# Side-chain swaps in a minibinder against a putative acyl-CoA thioesterase II

The target is a putative acyl-CoA thioesterase II from the Pseudomonas syringae group.

Target sequence: MLGRAVQNGEVMTLIQGSFGAARESMIAVAAQPAPDLTPLEHCPELPFVSGLMPDYLRFMDVRWALGGMPYSNTPSPAIGGYVRFRDEQQARPLSEAYILALVDTWPPAILPHLNKPAPGSSLTWTIEFVQPQPALDTLQWCSYRAVIEHASDGYGHTAAALWSPEGELIAISRQTVTVFG

Starting binder: MIDPDRPVRYGGERPASATIVRDESLSGPFRVELSDGRTVDGDPDSDDPVERAARRLVAAYILAAIAAHLDR

The predicted pose of the binder on its target:
Amino acid sequence: MLGRAVQNGEVMTLIQGSFGAARESMIAVAAQPAPDLTPLEHCPELPFVSGLMPDYLRFMDVRWALGGMPYSNTPSPAIGGYVRFRDEQQARPLSEAYILALVDTWPPAILPHLNKPAPGSSLTWTIEFVQPQPALDTLQWCSYRAVIEHASDGYGHTAAALWSPEGELIAISRQTVTVFG
Amino acid sequence: MIDPDRPVRYGGERPASATIVRDESLSGPFRVELSDGRTVDGDPDSDDPVERAARRLVAAYILAAIAAHLDR
Repeated sequence: MLGRAVQNGEVMTLIQGSFGAARESMIAVAAQPAPDLTPLEHCPELPFVSGLMPDYLRFMDVRWALGGMPYSNTPSPAIGGYVRFRDEQQARPLSEAYILALVDTWPPAILPHLNKPAPGSSLTWTIEFVQPQPALDTLQWCSYRAVIEHASDGYGHTAAALWSPEGELIAISRQTVTVFG
Repeated sequence: MIDPDRPVRYGGERPASATIVRDESLSGPFRVELSDGRTVDGDPDSDDPVERAARRLVAAYILAAIAAHLDR
């Protein structure tokens, strides 16, 4: 299934989605375990700064546990922490669309290597929803880790994953980004 | 997952994966066009803060529209 967002006659975003349902299988392989992160209560909140970050981050609750924050001049092979929707609304079932939003909340893992903001863009981005999905809601804390696999010449290649509060793998994401800095 | 436009139905289909291209922010009304000819209007502003966050991430809104079409 393809979907695209069109505004003023122009395609703004294109998504190719693949769909399926559970079935019997003799194949079972244990998932990648959740990362050992700094406990949530010790993690600084990513502050929302109007004009300096996308407005949708007002509705996301992010706690930074691994690596430096963006533009902190803190080289690290990874970033990570905890993420949920803000606790100002009724809990809702955590659909795959909400999981996508939780993963996309995190900035490119290479940005902490910079000491000032720089222009950048996502070239390619994929997400995989791990089956079976646990029953979660939007107010529970998920954990996230993105690892820089290689970065050079203005390109960054990262592999990321999202885990449930109980440490179950719920999503895998891969991204190639460009940054001019 | 080679044929993303051919749904598989086993007691309700769910998104298994997505590839996102040209993920640009929108500041007003937009239209989601699906490959089966259906359209869904989107507005990044919502009275519900959770939906407002998801709708401002256009990729998430498109995926939700596709999933809602298949969950009927």

Every structure and binding outcome described here comes from computation, and none has been measured.

## R22K+L26N

The first candidate tries R22K+L26N; predicted binding holds steady, and the starting binder remains the reference. Binder strand residue R22 hydrogen-bonds through its backbone to target T13, while loop residue L26 rests against target Q7 and M12. Their replacements only graze this patch, which suggests that the original contacts contribute little.

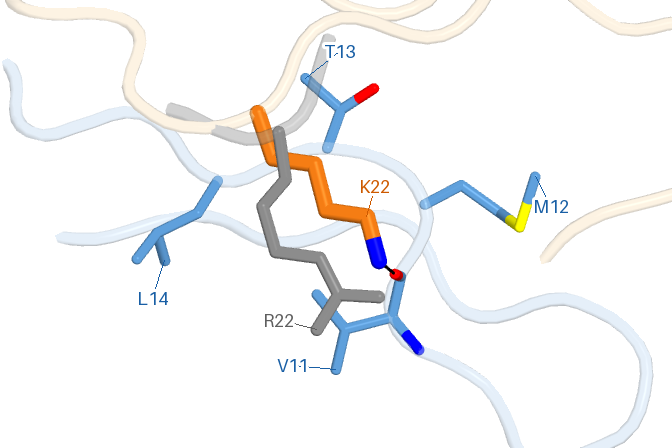
R22K is shown near target M12 and T13, with the old side chain gray, the new one orange and target residues blue. In every panel, a dashed line is a polar contact in that particular model; the text goes by what most predictions agree on, which may be fewer bonds.

## L26I+L57N

With L26I+L57N, modelled binding improves, and this candidate becomes the reference. Binder I26 keeps target M12 but lets go of Q7. In another binder loop, N57 retains leucine's packing against target Y56 and A101 and adds hydrogen bonds to Y56 and D104. An amide plausibly suits these polar partners, although this pair alone cannot assign the credit.

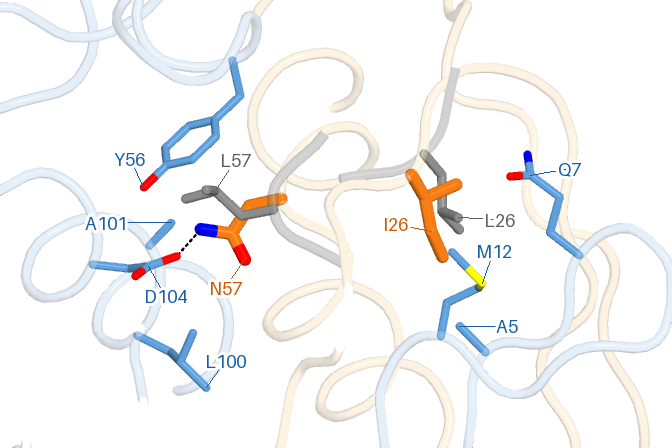
L26I and L57N appear with target Q7, M12, Y56, A101 and D104.

## L63N

Relative to the reference, L63N is predicted to bind worse and is discarded. Leucine on the binder's second helix lies against target E96, L100 and F129, whereas asparagine merely brushes A97. A polar amide seems a poor substitute beside these largely nonpolar surfaces.

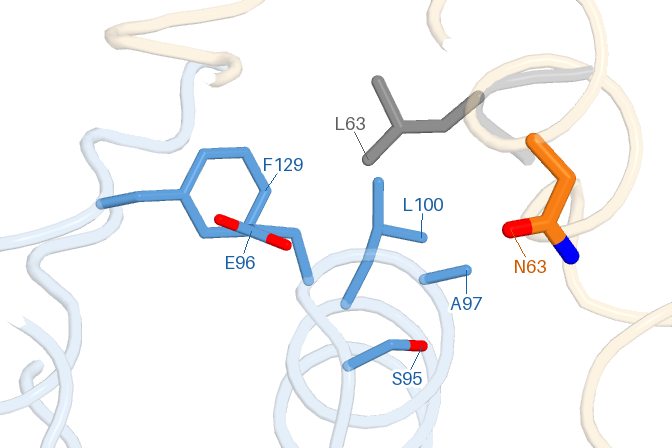
L63N is shown with target E96, A97, L100 and F129.

## A18Y+L63I

In computed binding, A18Y+L63I is neither a gain nor a loss, so the reference stands. Binder strand residue Y18 keeps alanine's backbone bond to target I127, packs against I15, G17, F19, I127 and F129, and hydrogen-bonds to E96. Binder I63 trades target F129 for I15 and A97. Contacts lost at binder P4 and D5 may offset the additions.

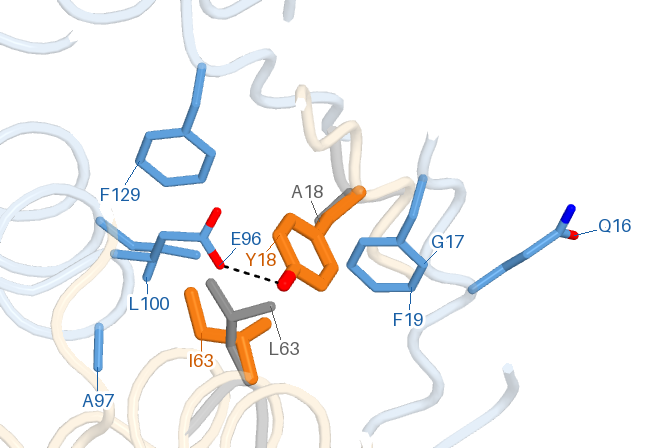
A18Y and L63I appear with target G17, F19, E96, A97, L100 and F129.

## E13L

This candidate tries E13L; binding is about the same in the model, and the swap is dropped. The binder's loop glutamate touches target G20, and leucine also reaches A21. Neither the charge nor the small extra contact appears important.

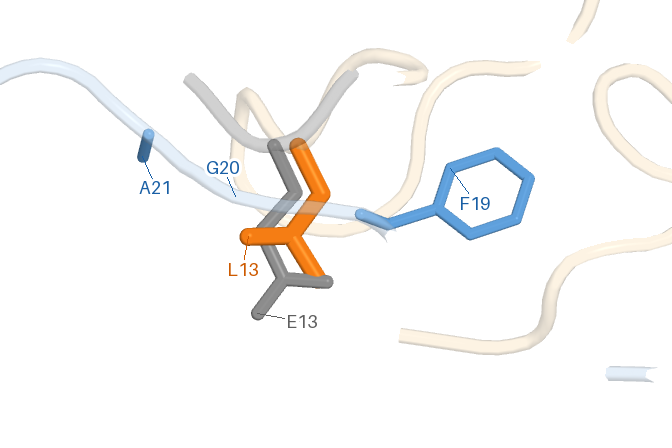
E13L is shown beside target F19, G20 and A21.

## P15L

With P15L, predicted binding improves greatly, making this the new reference. Proline in the binder's first strand sits against target F19, E96 and F129. Leucine keeps all three and reaches target G17. It may fill the space beside the aromatic rings better, and it frees the strand from proline's backbone constraint. Elsewhere, binder Y10 gains target M1 and binder A59 gains target L100, while binder N57 and L63 shed some packing.

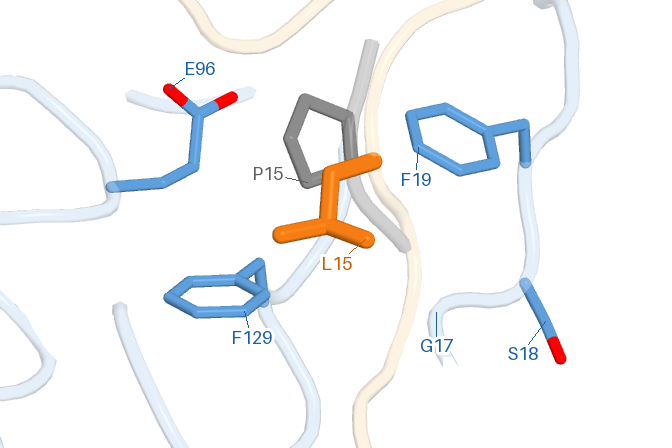
P15L appears with target G17, F19, E96 and F129.

## Y10F

Relative to the reference, Y10F is expected to bind worse, so tyrosine stays. Binder loop residue Y10 leans on target M1 and F19, but phenylalanine finds no lasting partner. The salt bridge from binder D48 to target R92 also disappears, along with some packing by the first helix. The hydroxyl may help position the loop, though no hydrogen bond to the target explains its role.

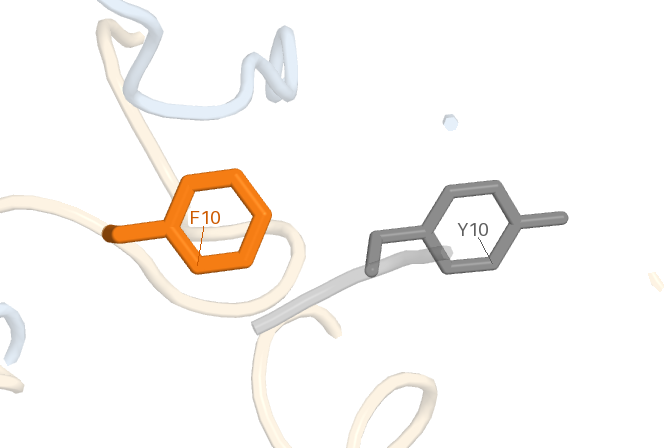
Y10F is shown with the old binder laid onto the new pose and no target residue near enough to draw.

## V32Q+N57G

In predicted binding, V32Q+N57G is a large step backward and is set aside. Binder strand position 32 only skims target R4 with either residue. Glycine at binder position 57 gives up the hydrogen bonds to target Y56 and D104 and may loosen the loop. That is the more visible cause, but a cost from V32Q cannot be excluded.

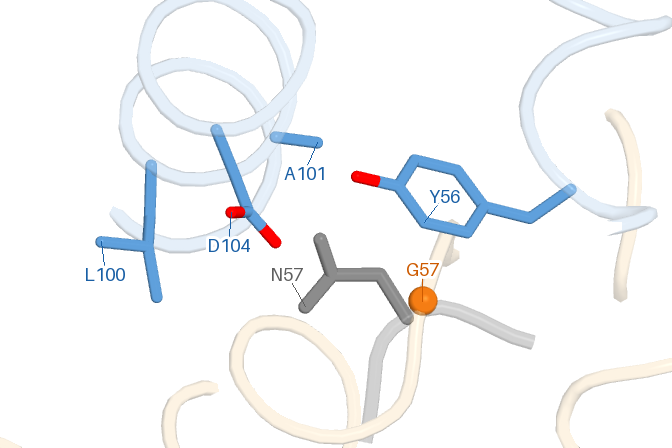
N57G appears with target Y56, L100, A101 and D104.

## S25R

The next candidate tries S25R; modelled binding holds level, and the reference is unchanged. The binder's loop serine has no stable target contact, and arginine scarcely reaches target M12. The added charge finds no partner.

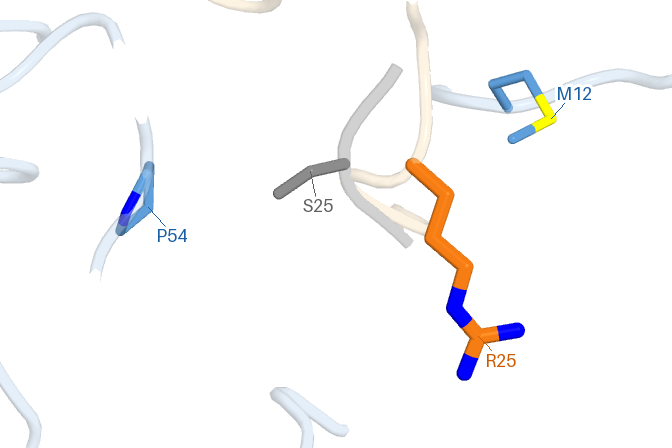
S25R is shown near target M12 and P54.

## R31G+D36L

With R31G+D36L, computed binding deteriorates sharply, and neither swap is kept. Position 31 in the binder's second strand retains its backbone bond to target V6, while binder loop position 36 loses target M1. Binder S35 also loses a hydrogen bond to target L2, and binder R22 loses the salt bridge it now makes to target D104. Glycine may destabilize the strand, or leucine may disturb the loop; the two effects cannot be separated.

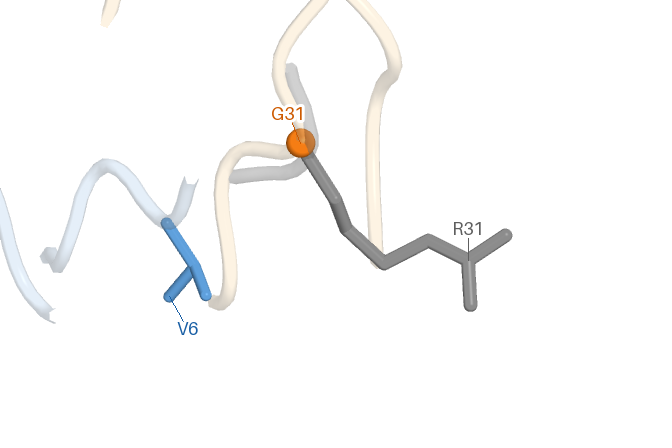
R31G appears beside target V6.

## L34M+I62M

Relative to the reference, L34M+I62M is predicted to bind worse and is not retained. Binder strand residue M34 settles against target M1 and G3, which leucine only grazes. Binder helix residue M62 adds target A5 to isoleucine's contacts with G3, R4, T13 and I15. These contacts do not explain the decline, though ordering two flexible methionines could carry a cost.

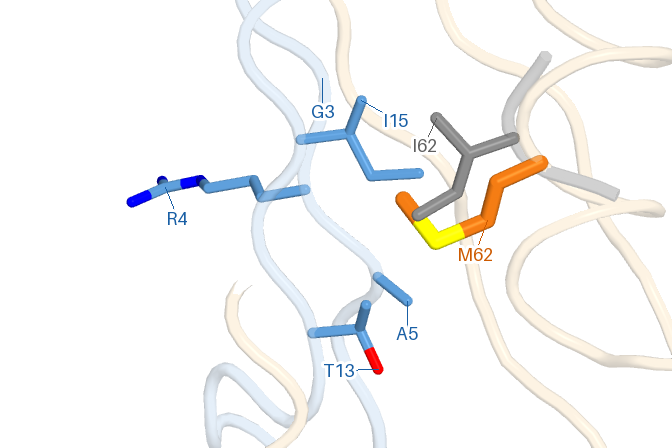
I62M is shown with target G3, R4, A5, T13 and I15.

## R52L

In modelled binding, R52L is neither better nor worse, and arginine stays. Both side chains lie against target F59 from the binder's first helix. The contact seems to need only a hydrocarbon surface, which either residue supplies.

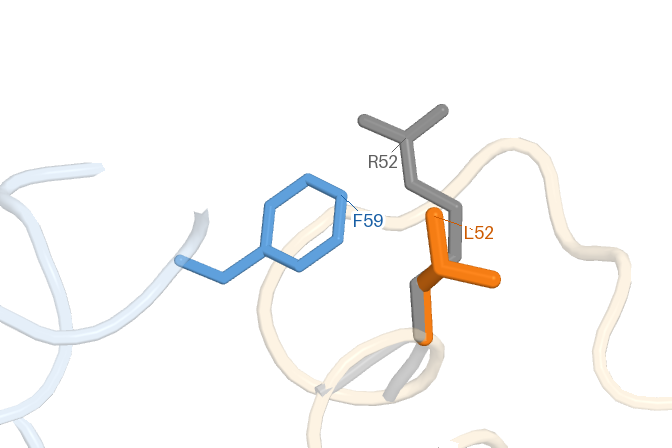
R52L appears beside target F59.

## N57L

This candidate tries N57L; predicted binding drops steeply, so asparagine remains. Leucine in this binder loop touches target D104 but cannot hydrogen-bond to it or to Y56. Binder P4 and D5 also lose contacts, as they do without net cost in A18Y+L63I. Because this reversal isolates position 57, it supports the inference that the amide drives the earlier gain from L26I+L57N.

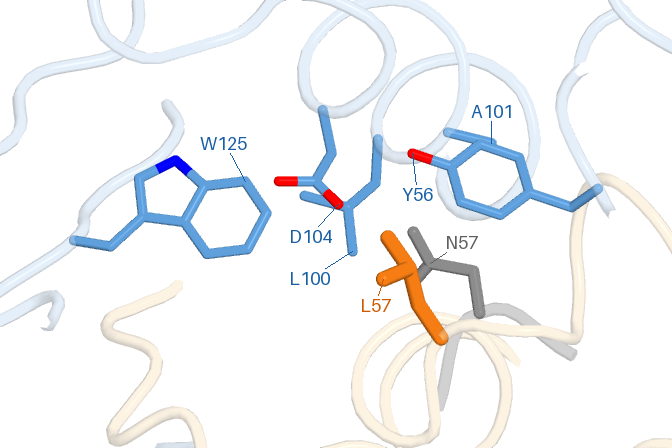
N57L is shown with target Y56, A101, D104 and W125.

## I20F

With I20F, computed binding falls far below the reference, and the swap is rejected. Phenylalanine in the binder's first strand keeps isoleucine's contacts with target I15 and W125 and adds L100. Nearby binder R22, however, loses its salt bridge to target D104 and its packing against T13 and W125. The bulky ring may displace this neighbour.

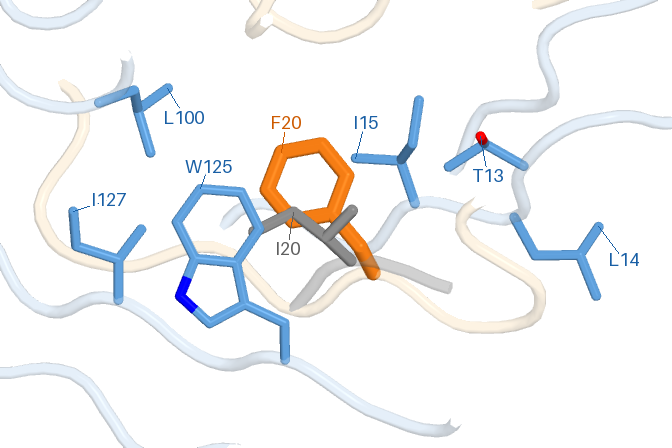
I20F appears with target T13, I15, L100 and W125.

## V8I

Relative to the reference, V8I is expected to bind far worse, so valine is kept. Either binder loop residue meets target F19 and E96 and hydrogen-bonds through its backbone to E96. Target M1 loses binder Y10 and D36 but gains binder L70. The extra carbon may shift a snug loop, although the local contacts do not account for so large a loss.

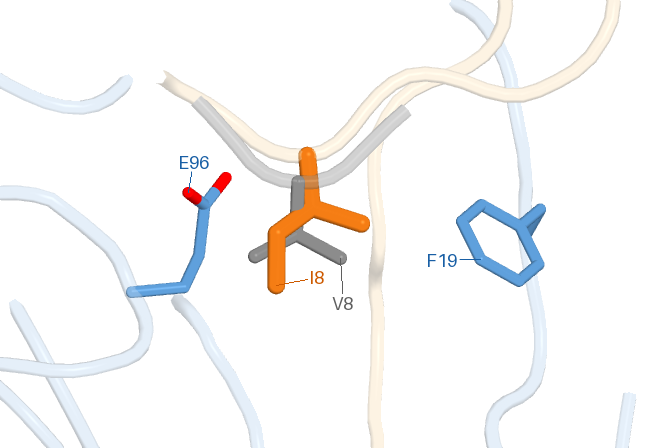
V8I is shown beside target F19 and E96.

## T19V+A60I

In predicted binding, T19V+A60I is a step backward, and the reference stands. Binder strand residue V19 keeps its backbone bond to target Q16 and adds packing against T126. Binder helix residue I60 extends alanine's contact with target A97 to L100 and A101. Binder R22 again loses its salt bridge to target D104. Crowding is plausible, but neither swap is tested alone.

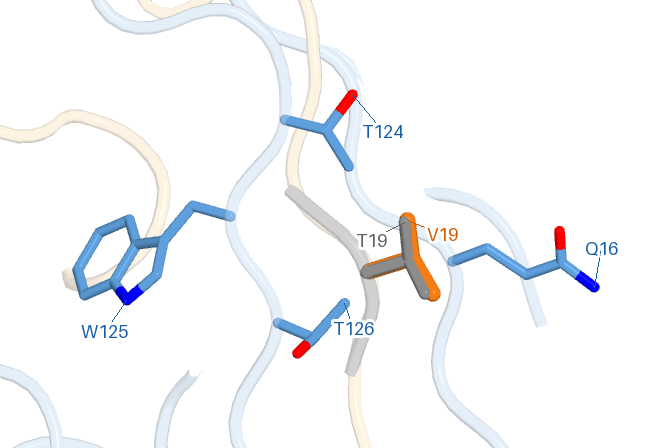
T19V appears with target Q16, T124, W125 and T126.

## The final design: P15L+L26I+L57N

The best design carries P15L+L26I+L57N. It is predicted to bind far better than the start, with a confidently modelled interface.

Final binder: MIDPDRPVRYGGERLASATIVRDESISGPFRVELSDGRTVDGDPDSDDPVERAARRNVAAYILAAIAAHLDR

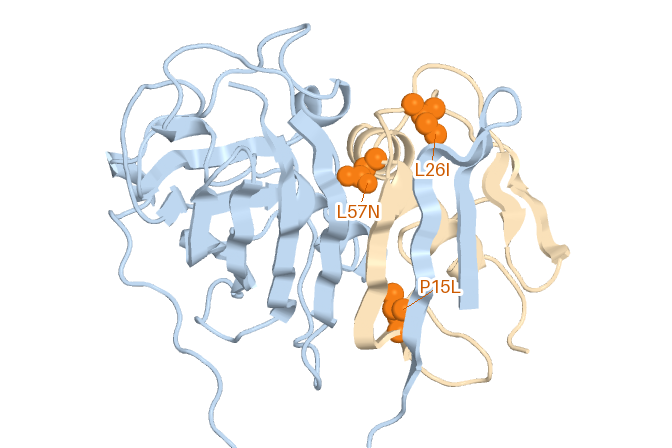
The whole final complex shows the target in pale blue, the binder in pale orange and the side chains that differ from the start as orange spheres.

## What this target wants from a binder

The predictions favor a binder built on backbone pairing: binder residues 14–21 run along target L14–G20 and W125–F129, while binder R31, E33 and S35 pair with target V6, R4 and L2.

On that framework, the clearest preferences are leucine at binder position 15, against target F19 and F129, and asparagine at binder position 57, hydrogen-bonded to target Y56 and D104. The models also favor a branched nonpolar residue at binder position 63, near target L100, and keeping binder V8, Y10 and I20. Binder positions 13, 25 and 52 tolerate the swaps tried.

The predictions argue against extra bulk at binder positions 8 and 20, removing the hydroxyl at 10 or the amide at 57, and placing asparagine at 63. Paired swaps give less certain warnings against glycine at 31 and methionine at 34 and 62. Added contacts alone do not ensure better predicted binding, particularly when existing ones, such as the salt bridge from binder R22 to target D104, are lost in exchange.